# A nanobody against a Propionibacteriaceae polyketide cyclase/dehydrase family protein

The target was a Propionibacteriaceae protein of the polyketide cyclase/dehydrase and lipid transport family, or possibly one domain of it.

Target sequence: MYRLSVDVWSPASPEQIWDVLLDWRGQHRWIPFTSVEVVEGTGYDVGDRVLAVSRPGPGRRQRGLVDRMRLTRVIPGHLLEVEHLGPQFRGRGEFKLVVAEGPSCTGTTIRCTEDVTGPLLVVRAAALAGPVVRPLLARSLRTLSEVALRSSTPGAAGRAS

Starting nanobody (VHH), numbered sequentially along its chain: QVQLVESGGGLVQAGGSLRLSCAASGRTNGLGIMGWFRQAPGKEREIVGAIKGFAGITYYADSVRGRVTISRDYAQNTVYLQMNSLKPEDTAVYYCAALYYRSGANFDDLSNANYWGQGTQVTVSS

Modelled complex:
Amino acid sequence: MYRLSVDVWSPASPEQIWDVLLDWRGQHRWIPFTSVEVVEGTGYDVGDRVLAVSRPGPGRRQRGLVDRMRLTRVIPGHLLEVEHLGPQFRGRGEFKLVVAEGPSCTGTTIRCTEDVTGPLLVVRAAALAGPVVRPLLARSLRTLSEVALRSSTPGAAGRAS
Amino acid sequence: QVQLVESGGGLVQAGGSLRLSCAASGRTNGLGIMGWFRQAPGKEREIVGAIKGFAGITYYADSVRGRVTISRDYAQNTVYLQMNSLKPEDTAVYYCAALYYRSGANFDDLSNANYWGQGTQVTVSS
């Protein structure tokens, strides 16, 4: 098993981040080159399934990286846990949201943990990619924070309360 | 399946206040937008206001803005409509509505909501 864990602090509240995190079809706003679809259930309950396909790189010729996931824990505003069912990614993913003081205000620490399992060569390859993947994931989590802050602005057809 | 049950309606004098409650039961996880509509006799049903997301972003119709507040208690699966400075024209049947979250959904989508309550009568006397 190889574990990758990244923490990013956000001035957004856990609730603001949660709304963006569970907006599966909107995940492209903070994970580049990735589309996500809820393929079983609502995407909010344990046992529901989501499908992510990532196509990093130029053009549309590149085959996508497929990540099939099943929700295994859902604690609103605090914890999202998934099982990665393959074919390319097997293991466990977790987002944990913890209220935390930051430089300017009380905000949220966003912890993303990915456990990669499988054959030794796959685990070793994941470990070798870790130094490149970690800063990319940190950037994605910072973008998640930005999206969460923008999404707290009153909506399209409505007026601010 | 989700069931919505409104309560708190009744008769109140103009200038008074009233708090409506909408209790949701059943499969309530993922109810992303909830809100209130009203229908006066002989009129079309109109939105009063709504609340979206766990962060609680709100919308209010112009006819009630400044006089109402919507809040949501996720632990009790209940949405509240606090109405102040009530006017006779606020007399209507008030309906709770709820919509499961989906990407791109917003307050306009609530008029086609999946789930509706039976309604609670609010009567504002002169």
């Amino acid at each position: 098993m190889y574990r990758l864990s990244v923490d990013v602090w956000s001035p957004a509240s856990p609730e603001q981040i949660w709304d963006v995190l569970l907006d599966w079809r909107g995940q492209h706003r903070w994970i580049p080159f990735t589309s996500v679809e809820v393929v079983e259930g609502t995407g909010y309950d344990v046992g529901d399934r989501v499908l992510a396909v990532s196509r990093p790189g130029p053009g549309r010729r590149q085959r996508g990286l497929v990540d099939r996931m099943r929700l295994t824990r859902v604690i609103p505003g605090h914890l999202l846990e998934v099982e990665h069912l393959g074919p390319q990614f097997r293991g466990r993913g977790e987002f944990k949201l913890v209220v935390a003081e930051g430089p300017s205000c009380t905000g949220t620490t966003i912890r993303c943990t990915e456990d990669v399992t499988g054959p030794l060569l796959v685990v070793r390859a994941a470990a070798l990619a870790g130094p490149v993947v970690r800063p990319l994931l940190a950037r994605s989590l910072r973008t998640l924070s930005e999206v969460a802050l923008r999404s707290s602005t009153p909506g399209a057809a409505g007026r601010a309360s | 399946q989700v069931q919505l049950v409104e309560s708190g309606g009744g008769l109140v004098q103009a200038g008074g206040s009233l708090r409506l409650s909408c209790a949701a039961s059943g499969r309530t996880n993922g109810l992303g937008i909830m809100g209130w509509f009203r229908q006066a006799p002989g009129k079309e049903r109109e939105i009063v206001g709504a609340i979206k997301g766990f962060a609680g972003i709100t919308y209010y119709a112009d006819s009630v803005r400044g006089r109402v507040t919507i809040s949501r208690d996720y632990a009790q699966n209940t949405v509240y409509l606090q109405m102040n400075s009530l006017k006779p024209e606020d007399t209507a049947v008030y309906y709770c509505a709820a919509l499961y979250y989906r990407s791109g959904a917003n307050f306009d989508d609530l008029s086609n909501a999946n789930y509706w309550g039976q309604g609670t009568q609010v009567t504002v006397s002169s």

The site on the target comprised helical residues including E15, Q16, W18, D19, L22 and R25, loop residues including D23, T42, Y44, D45 and P76, and the C-terminal stretch from S151 onward. All complexes were modeled, so both structures and binding outcomes are predictions.

Each step edited the baseline, the best design to that point. The first baseline was the starting nanobody, which had no reliable placement on the target.

## Step 1: F54S

Carrying F54S in CDR2, the binder was predicted to bind less well than the baseline. A small polar side chain replaced an aromatic ring, but neither version docked convincingly, so contacts could not explain the loss. F54 stayed.

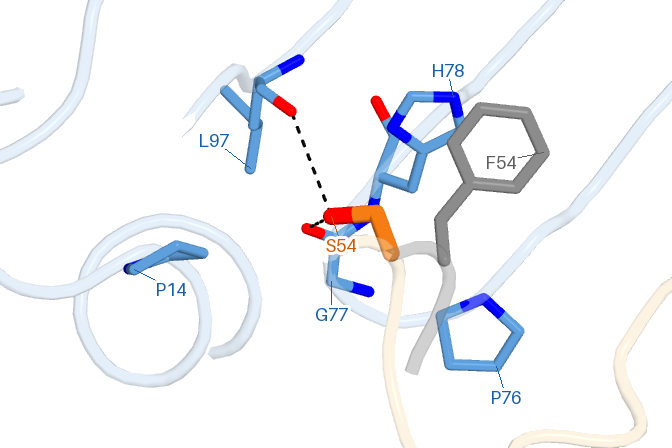
F54S near target P14, P76 and G77, with the old binder laid onto the new pose (old side chain gray, new one orange, target residues blue). In every panel, a dashed line is a polar contact in that particular model; only those that persist from model to model count as bonds in the text.

## Step 2: S111G

With S111G swapped into CDR3, the binder ended up level with the baseline in predicted binding. The glycine made no lasting contact with the target, and the edit was set aside.

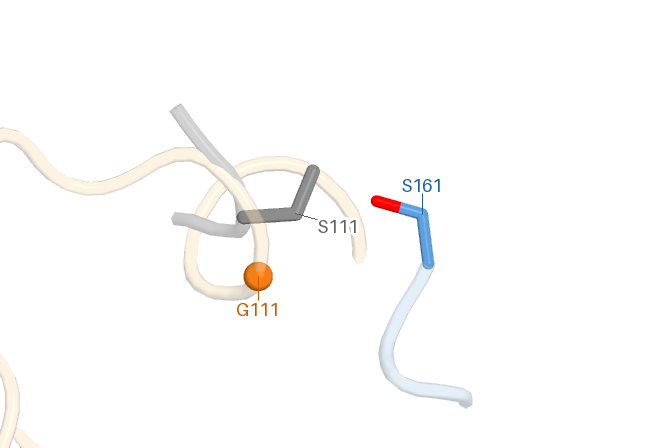
S111G, shown with target S161.

## Step 3: F54L, Y100H and R102G

With F54L in CDR2 and Y100H and R102G in CDR3, computed binding came out far stronger than for the baseline. A defined pose emerged. Binder L54 rested against target E15, W18 and P76, and its backbone hydrogen-bonded to target D19. Binder H100 lay against target T42, while G102 only grazed target R25.

Leucine plausibly suited the nonpolar tryptophan and proline surfaces, and removing an arginine near target R25 may have relieved charge repulsion. The contributions could not be separated, and all three edits entered the baseline.

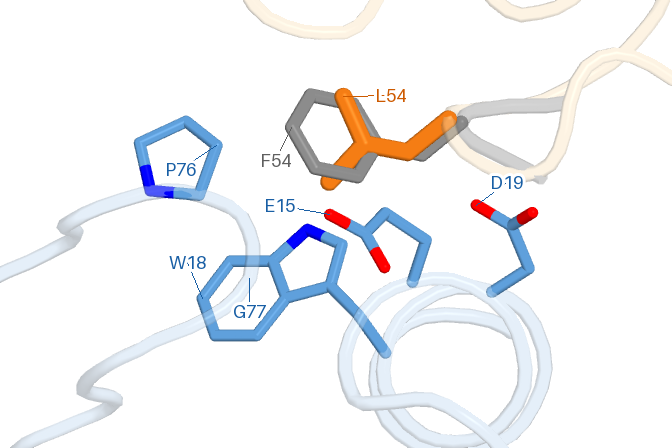
F54L, shown with target E15, W18, D19 and P76.

## Step 4: L54F, A55S and I57T

The CDR2 variant combining L54F, A55S and I57T showed sharply reduced binding in the prediction. The pose moved. Binder F54 kept target E15 and P76 and reached P14 and G77, but gave up W18, which binder Y101 now touched. Binder A55 had nestled against target E15 and Q16, whereas serine hydrogen-bonded to E15. At position 57, threonine lost isoleucine's contact with target S152.

The backbone hydrogen bonds from binder positions 54 and 55 to target D19 both disappeared, probably a costly loss. None of the edits was kept.

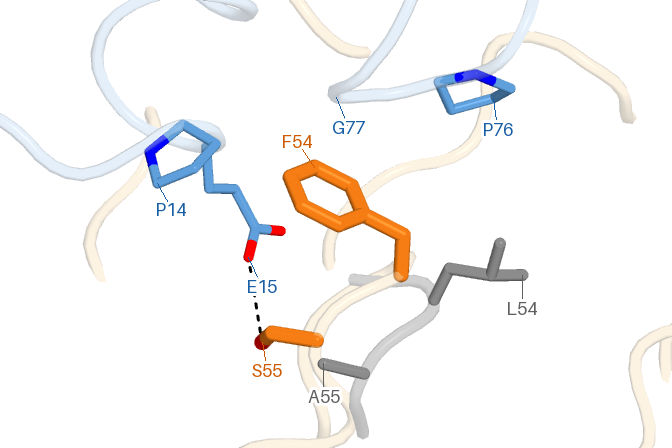
L54F and A55S near target P14, E15, P76 and G77, with the old binder laid onto the new pose.

## Step 5: A55R and G102D

After A55R in CDR2 and G102D in CDR3, predicted binding deteriorated greatly. No dependable pose remained. Arginine might seem a match for acidic target E15 and D19, but it may have been too large for the space alanine occupied. Aspartate also added charge and restricted the backbone at binder position 102. Either could have been responsible, and both were discarded.

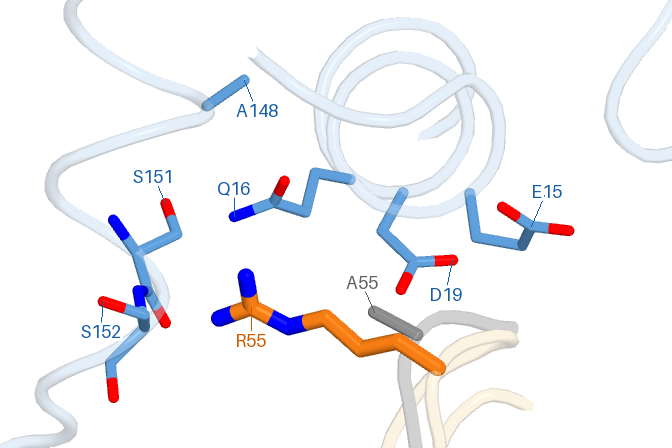
A55R, shown with target E15, Q16 and D19.

## Step 6: L31I, L54F and N112D

The expected effect of L31I, L54F and N112D on affinity was strongly detrimental. The binder again lacked a settled pose. Its L31 in CDR1 and N112 in CDR3 had made no stable target contacts, so suspicion fell on L54F in CDR2, also present in step 4. Indirect effects of the other two remained possible. The baseline stood.

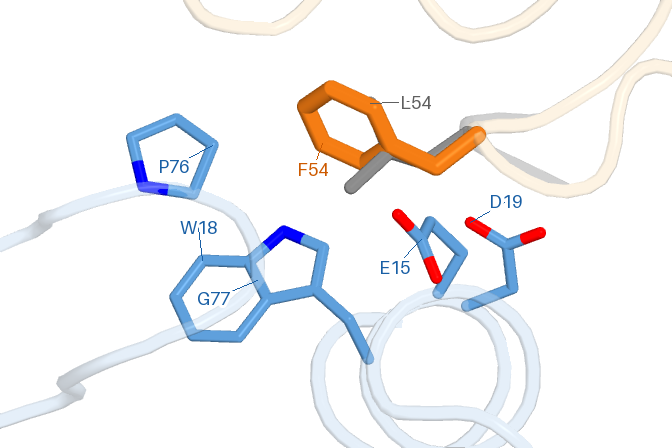
L54F, shown with target E15, W18, D19 and P76.

## Step 7: A55M

Carrying only A55M in CDR2, the binder was severely impaired in modeled binding. It could no longer be placed reliably. Alanine had fitted its methyl group against target E15 and Q16 while its backbone bonded to D19. A longer side chain, even a flexible, uncharged one, probably prevented that close approach. A55 was retained.

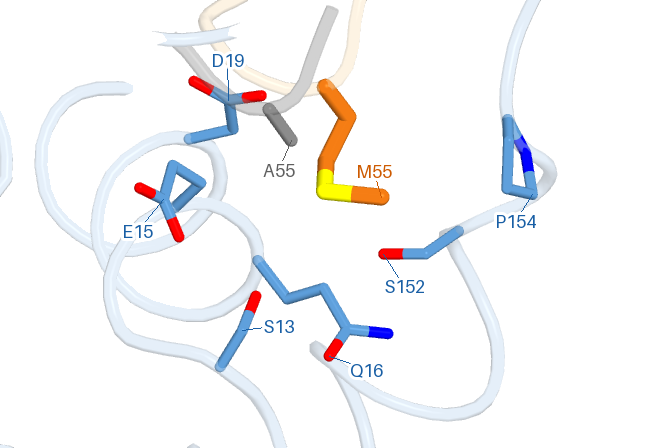
A55M, shown with target E15, Q16 and D19.

## Step 8: F107Y

With F107Y swapped into CDR3, the binder was predicted to bind much like the baseline. Phenylalanine had leaned on target A157, whereas tyrosine found no consistent partner and the pose shifted. The A157 contact seemed to matter little, and the edit was not adopted.

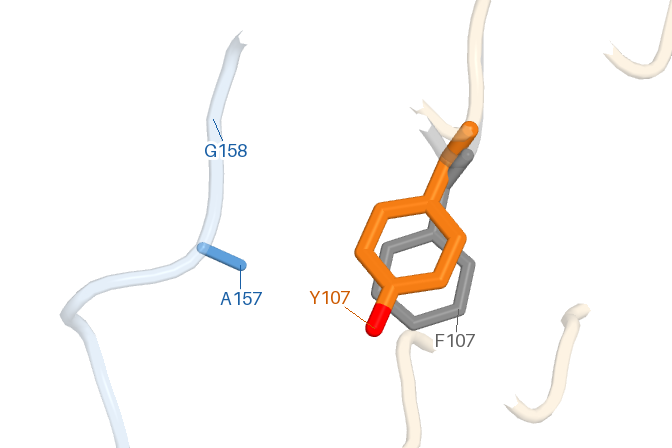
F107Y, shown with target A157 and G158.

## Step 9: I57T and S111G

With I57T in CDR2 and S111G in CDR3, predicted binding came out stronger than for the baseline. Binder I57 had packed against target S152, while threonine merely brushed S151 and S152. Position 111 stayed out of steady contact.

The gains lay elsewhere, as the pose shifted. Binder G102 formed a backbone-to-backbone hydrogen bond with target T42, the backbone of binder S103 bonded to target R25, and binder A105 met target D23. A smaller residue at 57 or added flexibility at 111 may have let CDR3 settle. Neither edit had been tested alone on this baseline, and both were carried forward.

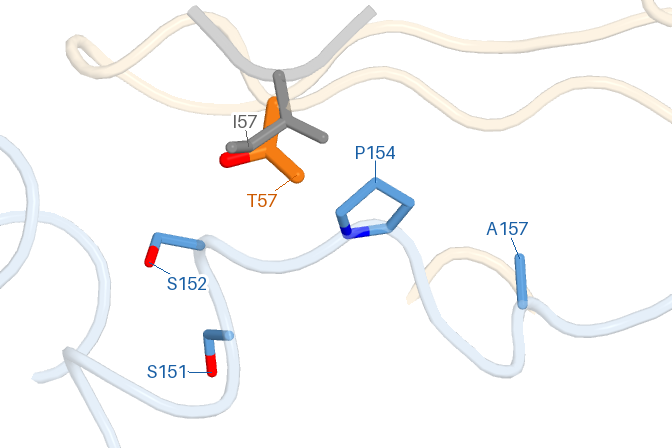
I57T, shown with target S151 and S152.

## Step 10: F107Y

On the updated baseline, the F107Y variant showed essentially unchanged computed binding. The CDR3 contact with target A157 vanished again, while binder T57 settled against target S152. The added hydroxyl offered no evident advantage, so F107 remained.

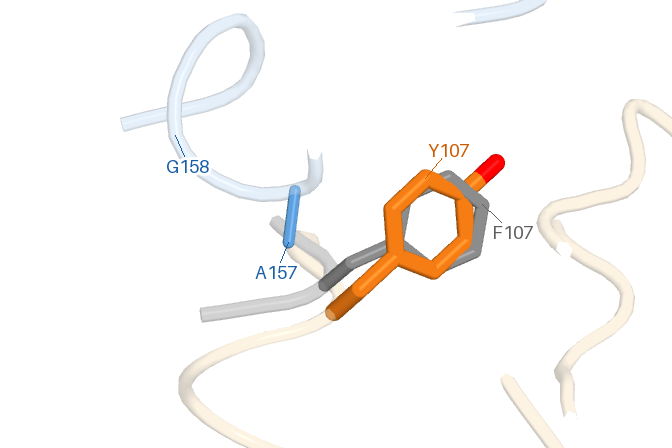
F107Y, shown with target A157 and G158.

## Step 11: Y101F

After Y101F in CDR3, modeled binding deteriorated. Tyrosine had packed against target L22 and Y44. Phenylalanine kept Y44 but traded L22 for D19, and the pose shifted, undoing all three CDR3 contacts gained in step 9. The hydroxyl may have helped orient the ring and thus the loop, although no hydrogen bond from it was identified. Y101 was kept.

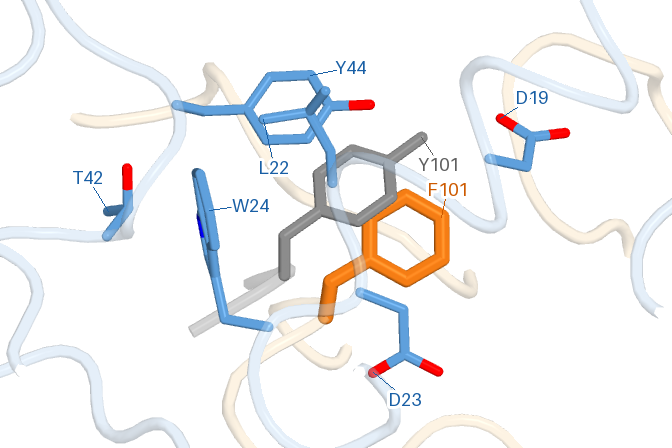
Y101F, shown with target D19, L22 and Y44.

## Step 12: G102P and N106G

The predicted effect of the CDR3 edits G102P and N106G on affinity was highly detrimental. Proline touched target D23, W24, V38 and Y44, but glycine's backbone bond with target T42 was gone. Binder position 106 lost its slight contact with target D23, while Y101 left target L22 and A105 left D23.

Proline has no amide hydrogen and restricts the backbone, so its extra packing may have come at the cost of the loop's shape. N106G could also have contributed. Both were dropped.

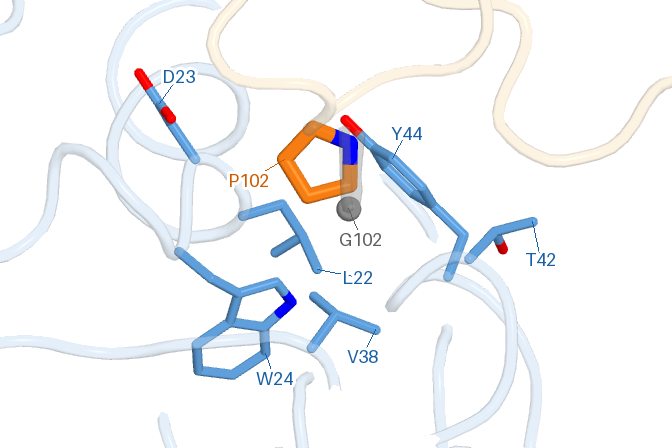
G102P, shown with target D23, W24, V38, T42 and Y44.

## Step 13: N29P, Y101H and G111N

Carrying N29P, Y101H and G111N, the binder was expected to bind more weakly than the baseline. In CDR1, N29 had packed on target Y44 and hydrogen-bonded to D45, which proline only skimmed. In CDR3, H101 packed on and hydrogen-bonded to target Y44 but missed L22, and N111 made no stable contact.

The links from binder G102 to target T42 and from A105 to D23 also broke. As in step 11, losing the L22 contact accompanied a loosened loop, though the blame could not be assigned to one edit. The baseline was unchanged.

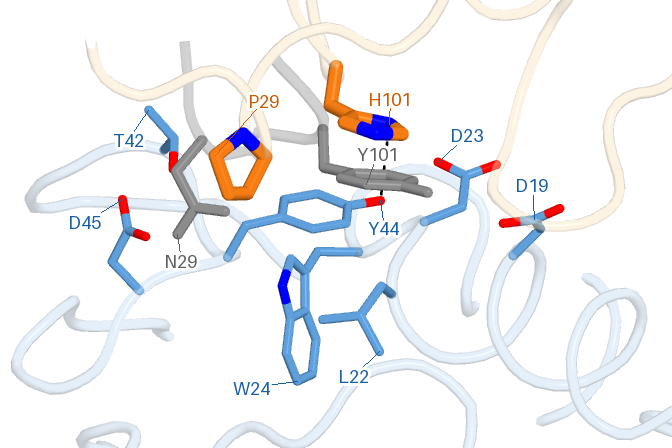
Y101H and N29P, shown with target L22, Y44 and D45.

## Step 14: L54P

With L54P swapped into CDR2, the binder ended up far weaker in the prediction. No credible pose survived. Proline probably could neither reproduce leucine's packing against target E15, W18 and P76 nor, lacking an amide hydrogen, donate a backbone bond to D19. L54 stayed.

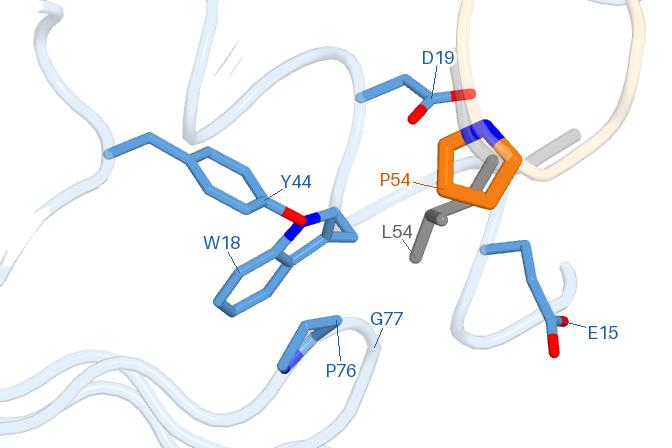
L54P near target E15, W18, D19 and P76, with the variant laid onto the earlier design's pose.

## Step 15: A105F

With A105F in CDR3, computed binding came out much stronger than for the baseline. Alanine had reached only target D23, whereas phenylalanine lay across both D19 and D23. Although both partners are acidic, their carbon atoms offer packing surface. The ring probably filled open space and may have sheltered the CDR2 hydrogen bonds to D19. F105 joined the baseline.

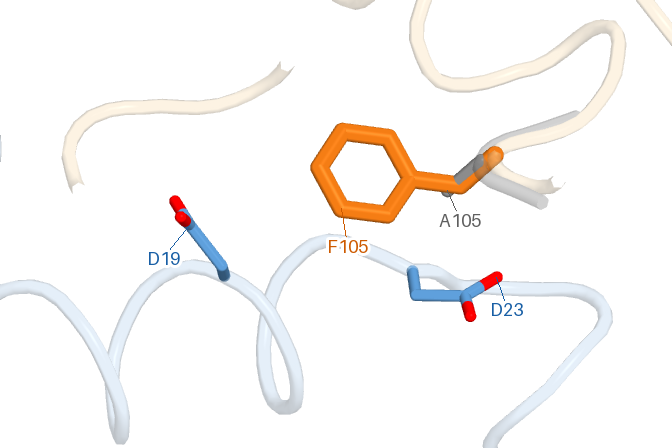
A105F, shown with target D19 and D23.

## Step 16: Y59T

The Y59T variant showed about the same predicted binding as the baseline. This CDR2 tyrosine had lightly touched target P154 and R159. Threonine packed against R159 and made a backbone-to-backbone hydrogen bond with target A160. These contacts brought no clear benefit, perhaps because the target's tail is mobile, and the edit was not retained.

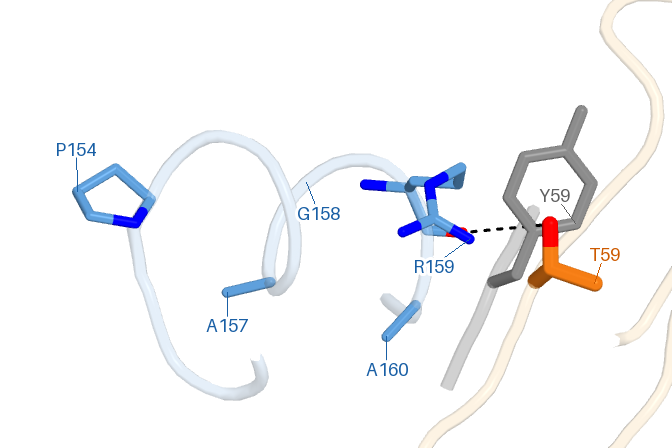
Y59T, shown with target P154, R159 and A160.

## The final design

The best design came from step 15 and carried F54L, I57T, Y100H, R102G, A105F and S111G. It had a well-defined modeled interface and was predicted to bind far better than the starting nanobody.

Final sequence: QVQLVESGGGLVQAGGSLRLSCAASGRTNGLGIMGWFRQAPGKEREIVGAIKGLAGTTYYADSVRGRVTISRDYAQNTVYLQMNSLKPEDTAVYYCAALHYGSGFNFDDLGNANYWGQGTQVTVSS

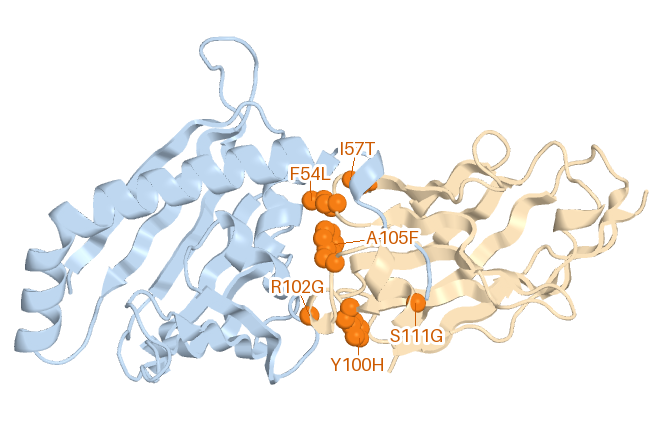
The final complex, with the target pale blue, the binder pale orange and side chains that differ from the start as orange spheres.

## What the predictions favored

The predictions favored two gripping regions around target D19. In CDR2, binder position 54 suited leucine against target W18 and P76, and position 55 suited a small alanine against E15 and Q16, with both backbones bonding to D19. In CDR3, they favored tyrosine at 101 against target L22 and Y44, glycine at 102 for backbone pairing with T42, and phenylalanine at 105 over D19 and D23. Binder H100 and S103 added contacts with target T42 and R25, while T57 and G111 helped as a pair, apparently indirectly.

Around these regions, binder R27 formed a salt bridge with target D45, and N29 engaged Y44 and D45. Binder D62 paired with target R159, and I47 and D108 packed on the same tail. None of these contacts was tested in isolation.

The predictions argued against long side chains at binder position 55, proline at 54, and phenylalanine or histidine at 101. Designs that restored F54 or replaced G102 also fared poorly, though always with other edits present. Edits at 59 and 107, facing the target's tail, made little difference. Added contacts generally did not pay when they came at the expense of the backbone hydrogen bonds to target D19 or T42.